Binding this DUF5301 domain-containing protein, from an unclassified Geomicrobium, posed a problem of mixed chemistry. The site combined greasy side chains, polar strand backbone and scattered charges, and a 92-residue helical minibinder had to cover the first while replacing the water around the rest. All structures and binding effects here are computed estimates that only experiments could confirm.

The target sequence: MIRFIKRATPSFIVLLIASAIYIWFWDMNRQSTIADELQETEESFGPFDDIQLIDMDSEKRVRNQEELVNFLQQIGDVDIILTDEPRGDYLYEFVFRNDEDNITTLWTIYENGVYFIAHNNYAATDADDNLIQQIENADFHWE

The starting binder: SKEEEIKKILKDNKERFKKLIEEKGLDPKRDLWLVVQSFVYELRELNPEVSDYSDDLLDAASELIDAYLSGDMSLDEMFDQLAEEIEEILKK

The predicted pose of the binder on its target:
């Protein structure tokens, strides 16, 4: 009786610690930033020498590289987290090209605030960081 | 000959992926998706009708990539099956 309680206490403590470490790593693994995803993609497939932003409704594109690079730097600190929310309809798409290796990667922004980035579905952790609103408020030259 | 053009794109992308693994040390589990995205983008630029089916193509690719990574399908089988899915979608 007393011996069972003493024996179980160390195992219970180890289980609690292991569970907390697992929850901590699980939570950390669901979070990222736009800048971190850009850096990871460029390290694997870069350098990107052509970037486009496509408005899927009008089919117009932003091709000005300075505008696109400045915008991506501006949103780099946006925190994103993995989401189970299903993808909505296409709204915007970033196209990243490495012409030397003939590699293209796509970041898709859906109407419901889901972002498909590097085969994962993300959402912004802060509603004020909505990428749709930031794209629409940017002073882009659409052509 | 659209069918011949699609087959060429698929063959070139398969060879490009194999070369990228060998030369850049890419991680197939992470990086295979990006090669498939390159392929989908090339198709959309050559045939704008593909834009209506981009999500369907990416979903099919995701299932085939999972089959490859689990060992249920070879890389060659994955690309062959992807070609069949694309031809079926483009029949519309």
């Amino acid at each position: 009786m007393i011996r069972f309680i003493k024996r179980a206490t160390p195992s219970f403590i180890v289980l609690l610690i292991a569970s907390a470490i697992y929850i901590w790593f699980w939570d950390m693994n669901r979070q990222s930033t736009i800048a971190d995803e850009l850096q990871e993609t460029e390290e694997s497939f870069g350098p990107f020498d052509d970037i486009q932003l496509i408005d899927m409704d009008s089919e117009k594109r932003v091709r000005n590289q300075e505008e696109l690079v400045n915008f991506l730097q501006q949103i780099g600190d946006v925190d994103i987290i993995l989401t189970d929310e299903p993808r909505g309809d296409y709204l915007y798409e970033f196209v990243f090209r490495n012409d030397e290796d003939n590699i293209t990667t796509l970041w898709t922004i859906y109407e419901n605030g889901v972002y498909f980035i590097a085969h994962n579905n993300y959402a912004a952790t802060d509603a004020d960081d909505n990428l749709i609103q930031q794209i629409e408020n940017a002073d882009f030259h659409w052509e | 000959s659209k069918e011949e053009e699609i087959k060429k794109i698929l063959k070139d992308n398969k060879e490009r992926f194999k070369k990228l693994i060998e030369e850049k040390g890419l991680d197939p589990k992470r990086d295979l998706w990006l090669v498939v995205q390159s392929f989908v983008y090339e198709l959309r630029e050559l045939n704008p009708e593909v834009s209506d089916y981009s999500d369907d193509l990416l979903d099919a690719a995701s299932e085939l990539i999972d089959a490859y990574l689990s060992g249920d399908m070879s890389l060659d089988e994955m690309f062959d099956q992807l070609a069949e899915e694309i031809e079926e979608i483009l029949k519309k």

Each mutant was built on and compared with the template, the best design up to that point. Mutations always refer to the binder.

The first mutant combined Q37F and Y41F in helix 2. Q37 had hydrogen bonded to target T105 and the L106 backbone, while Y41 lay against target V95, T104 and L106. With these mutations, predicted affinity fell, and no reliable pose emerged. Phenylalanine cannot make glutamine's hydrogen bonds, though the missing tyrosine hydroxyl may also have mattered.

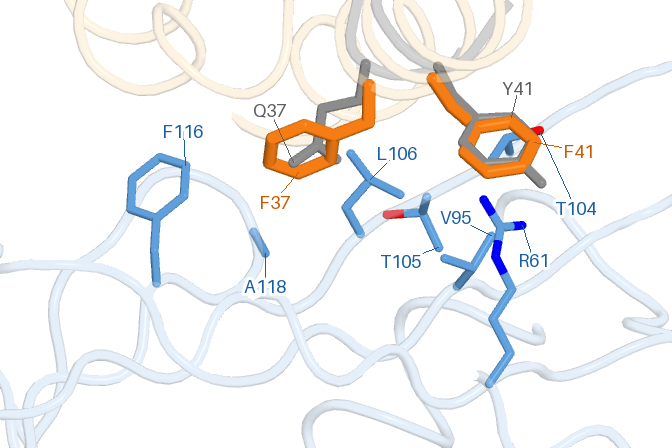
Y41F and Q37F near target V95, T104, T105 and L106, with old side chains gray, new ones orange and target residues blue. These views use one predicted model apiece and draw its polar contacts as dashes; the discussion ignores those that don't recur across predictions.

Next came R16M, W33D, R44E and D59Q. R16 had bonded to the target's N102 backbone, W33 had covered target F116 and H119, and R44 and D59 had formed salt bridges with target E93 and R87. Computed affinity stood far below the template's, and the pose was uncertain. Putting acids beside an aromatic patch and opposite E93 were both plausible causes.

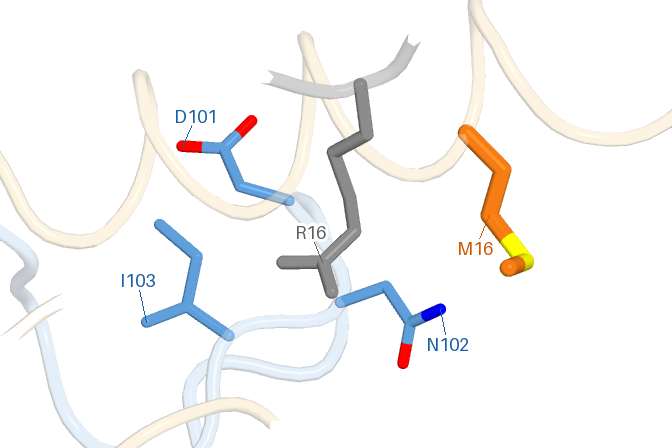
R16M near target D101, N102 and I103, with the mutant laid onto the earlier design's pose.

L26Y changed a loop residue resting on target F45. In this mutant, modelled binding was about as strong as before, so the template stayed. Tyrosine kept the contact, suggesting that the spot tolerated a larger side chain without rewarding it.

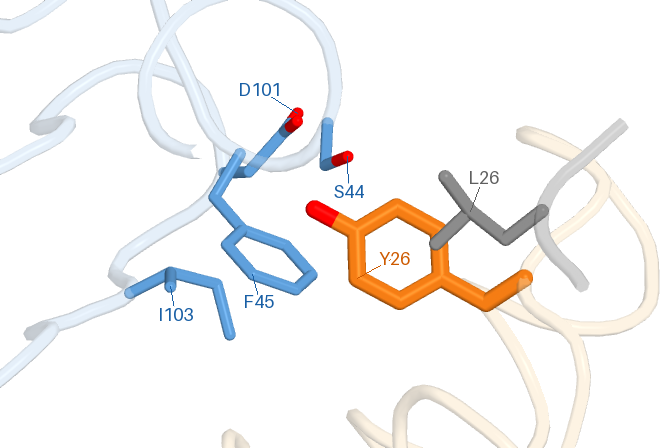
L26Y beside target S44, F45, D101 and I103.

Y41M and E42D altered the ring lying on the target's strands and its neighbor, which hydrogen bonded to target N102. With this pair, predicted affinity dropped sharply, leaving no dependable pose. Methionine lacks a flat ring and aspartate has less reach than glutamate, so either could have contributed.

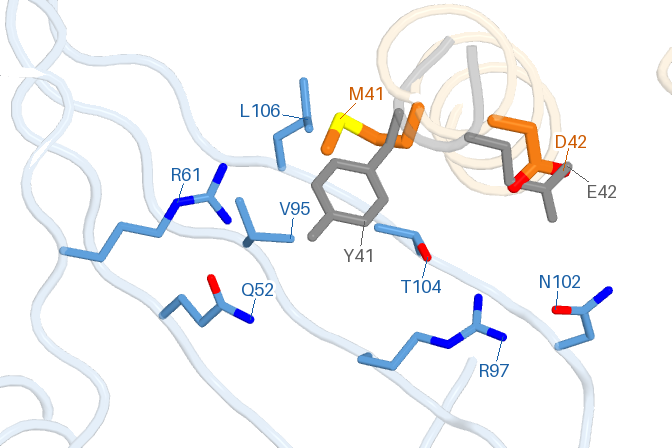
Y41M and E42D near target V95, N102, T104 and L106.

Another mutant carried L20F, S54A, D55S and D59N. L20 had touched target I103. In helix 3, S54 and D55 had met target Y90, D55 had also bonded to target Y110, and D59 had paired with target R87. Expected affinity stood roughly level with the template's. Packing survived, position 55 lost its hydrogen bonds, and N59 held R87 through a neutral one, hinting that those two acids were dispensable.

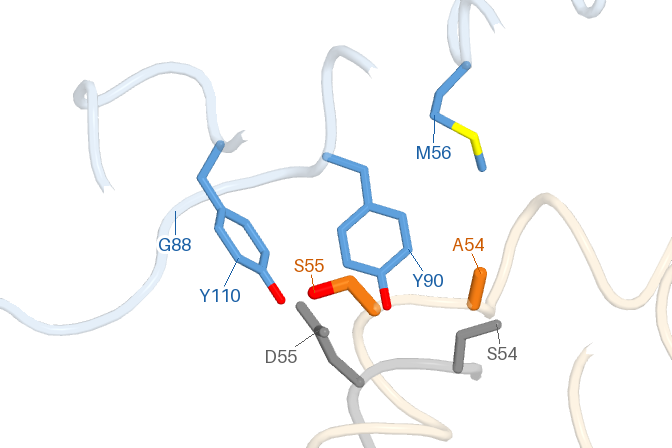
D55S and S54A near target G88, Y90 and Y110.

K24I, L34A, S38D and S54P followed. K24 had paired with target D101, L34 had contacted target F45 and T105, S38 had nestled against target I103 and the T104 backbone, and S54 had touched target Y90. Here the predicted bond was much weaker, with no trustworthy pose. Suspects included lost packing, a charge pressed against a strand and a proline within a helix.

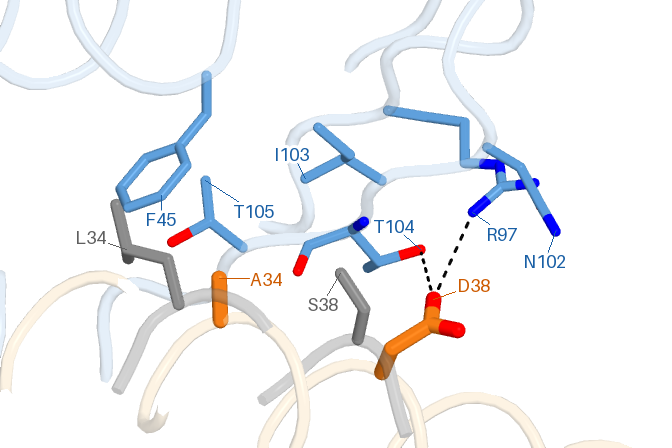
S38D and L34A near target F45, I103, T104 and T105.

R30A and L58Q replaced residues that only grazed the target, R30 at target E40 and H119, and L58 at target Y90. With both, computed affinity stayed about where it was. Q58 reached target F116 while A30 just brushed H119, so little seemed to depend on the original side chains.

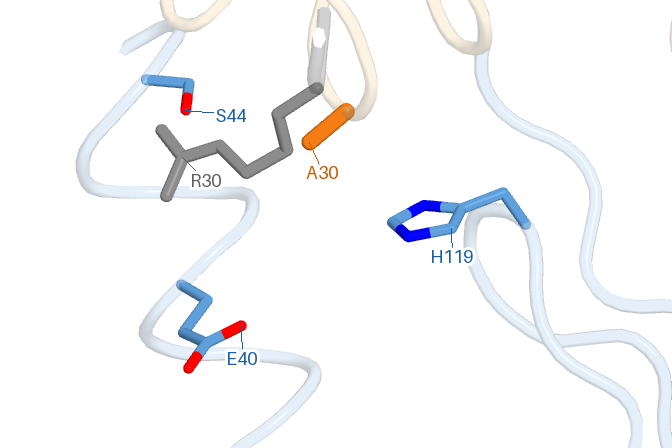
R30A near target E40, S44 and H119.

L20F returned alongside R30S, S38A and E42D. The original residues had met target I103, the E40 and H119 area, T104 and N102, respectively. Predicted affinity stood below the template's, and the pose was unresolved. Since L20F and a small residue at 30 had been tolerated elsewhere, S38A and E42D were the likelier causes.

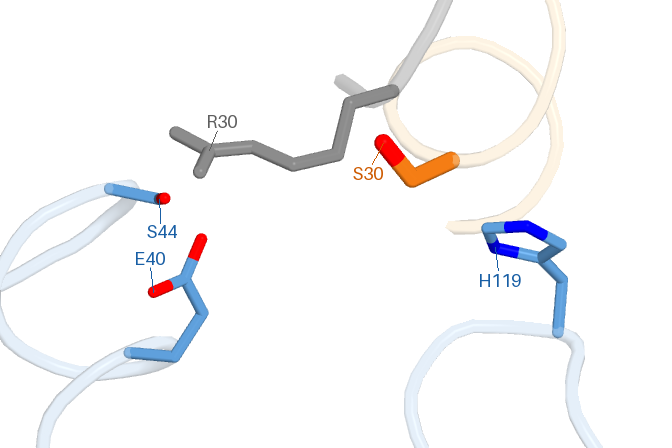
R30S near target E40, S44 and H119.

L34I reshaped the helix 2 side chain against target F45 and T105. In this mutant, modelled binding was stronger, and it became the template. Isoleucine kept both partners, while binder Y41 lost touch with target L106. Branching closer to the backbone may have improved the fit, but the contacts did not explain the gain.

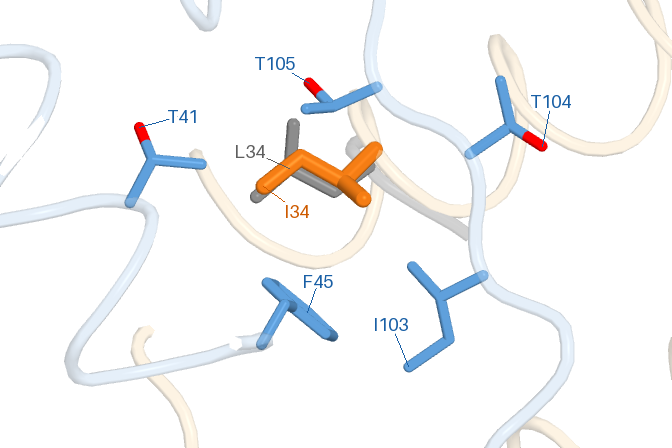
L34I among target T41, F45, I103, T104 and T105.

S54Q lengthened a residue that now only skimmed target Y90. With it, predicted affinity hardly moved, and the mutation was not kept. Glutamine packed and hydrogen bonded against Y90, but binder Y41 lost a bond to target Q52, perhaps offsetting the benefit.

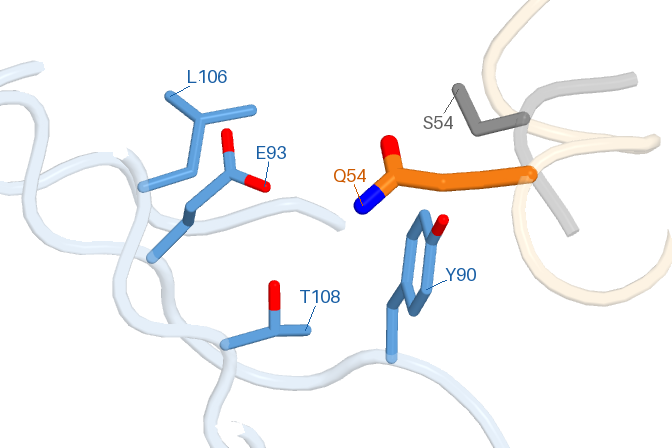
S54Q near target Y90, E93 and L106.

E45Q and D55Q neutralized two acids, one paired with target R61 and the other resting on target Y90. Computed affinity remained level with the template's. Q45 nearly lost R61, and Q55 bonded to target Y110 instead of touching Y90. The salt bridge was apparently worth little, as exposed ones often are.

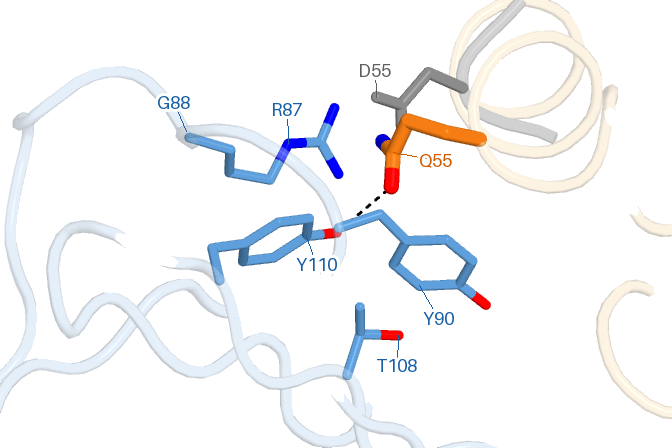
D55Q near target R87, Y90 and Y110.

R30L, I34V, S38V and S54R came together. R30 now met target S44 and A118, I34 lay on target F45 and T105, S38 hugged target T104, and S54 skimmed target Y90. The predicted bond was far weaker, without a credible pose. Valine may have been too short at 34 or too bulky at 38, though neither was tested alone.

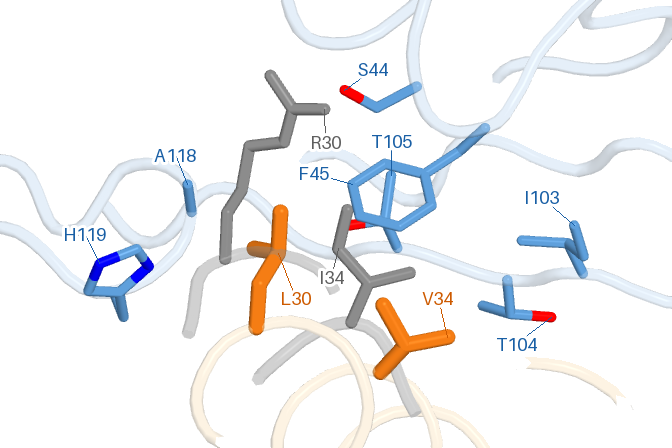
R30L and I34V near target S44, F45, T105 and A118.

D56E extended a helix 3 residue with no lasting target contact. With it, expected affinity was essentially unchanged. Glutamate found no steady partner either, which probably explains the indifference.

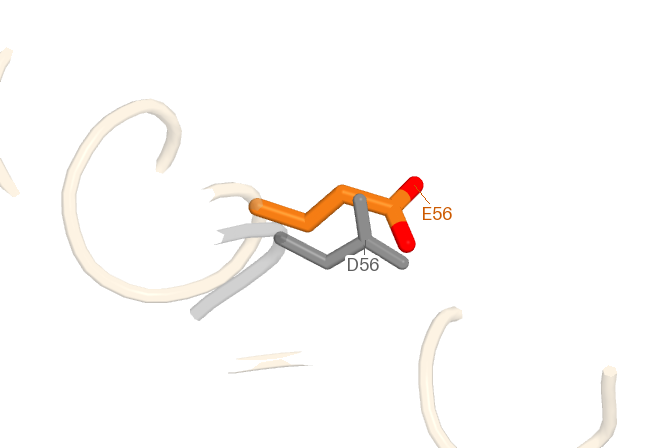
D56E, with no target residue close enough to be drawn.

Y41L replaced a tyrosine that, in this template, bonded to target Q52 and lay across target V95, R97 and T104. Predicted affinity stood far below the template's, and no convincing pose remained. This single mutation isolated position 41 as important. Together with the phenylalanine and methionine mutants, it suggested that hydrophobicity alone could not substitute for tyrosine's ring and hydroxyl.

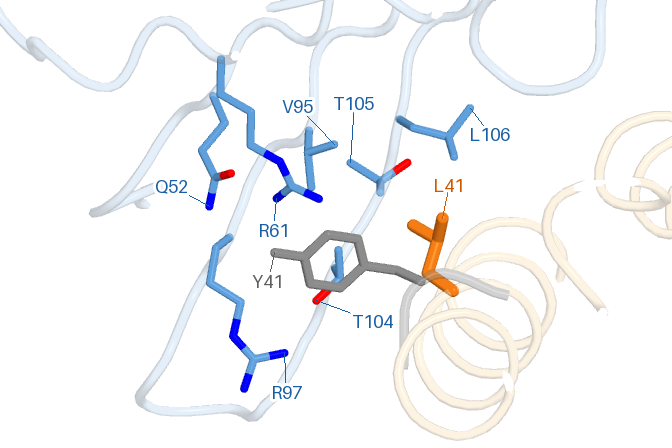
Y41L near target Q52, V95, R97 and T104.

W33F and R44N changed the ring on target F116 and H119 and the arginine paired with target E93. In this mutant, computed binding was stronger, making it the new template. F33 added target A118, and N44 had no steady partner. Binder D31 gained a bond to target S44 and binder V35 reached target F45, although other contacts, including Y41's with target Q52 and V95, disappeared. The smaller ring may have let helix 2 settle differently, but credit belonged to the pair.

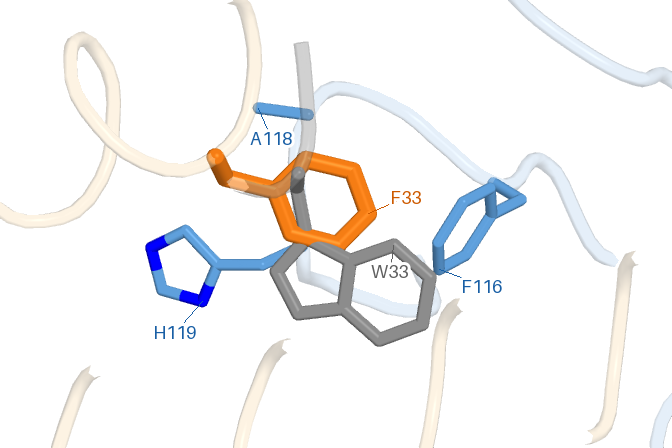
W33F against target F116, A118 and H119.

P28T, S51K, S54Q and D55R were then combined. Only D55 had steady contacts, with target R87, Y90 and Y110. With all four, predicted affinity rose, and they were kept. T28 stayed clear of the target, K51 grazed target M56, and Q54 bonded to target E93. R55 bonded to the target's G88 backbone and lay against R87 despite their like charges. The new hydrogen bonds may have helped, but no mutation could claim the gain, and S54Q alone had earlier made little difference.

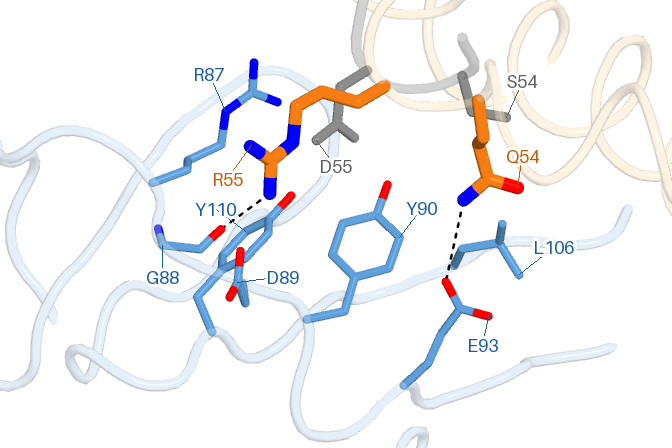
D55R and S54Q near target R87, G88, Y90 and E93.

That mutant was the best overall, with a confidently modelled interface and far stronger predicted binding than the starting design. It carried P28T, W33F, L34I, R44N, S51K, S54Q and D55R.

The final binder: SKEEEIKKILKDNKERFKKLIEEKGLDTKRDLFIVVQSFVYELNELNPEVKDYQRDLLDAASELIDAYLSGDMSLDEMFDQLAEEIEEILKK

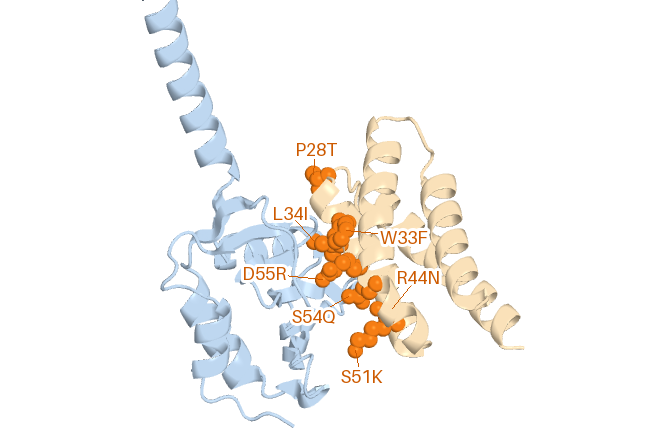
The final complex, with the target pale blue, the binder pale orange and side chains that differ from the start as orange spheres.

For this target, the predictions favored an interface carried by binder helix 2: tyrosine at 41 over target T104 and L106, isoleucine at 34 against target F45, and an aromatic residue at 33, best seen as phenylalanine, on target F116, A118 and H119. Glutamine at 37 and a small serine at 38 appeared suited to bonding with the target's strand backbone, although neither was varied alone. Helix 3 accepted varied polar side chains, and the salt bridges from binder positions 44, 45 and 59 looked optional. The predictions argued most clearly against replacing Y41 and, less directly, against shrinking position 34, changing 37 or 38, shortening E42 or placing an acid at 33.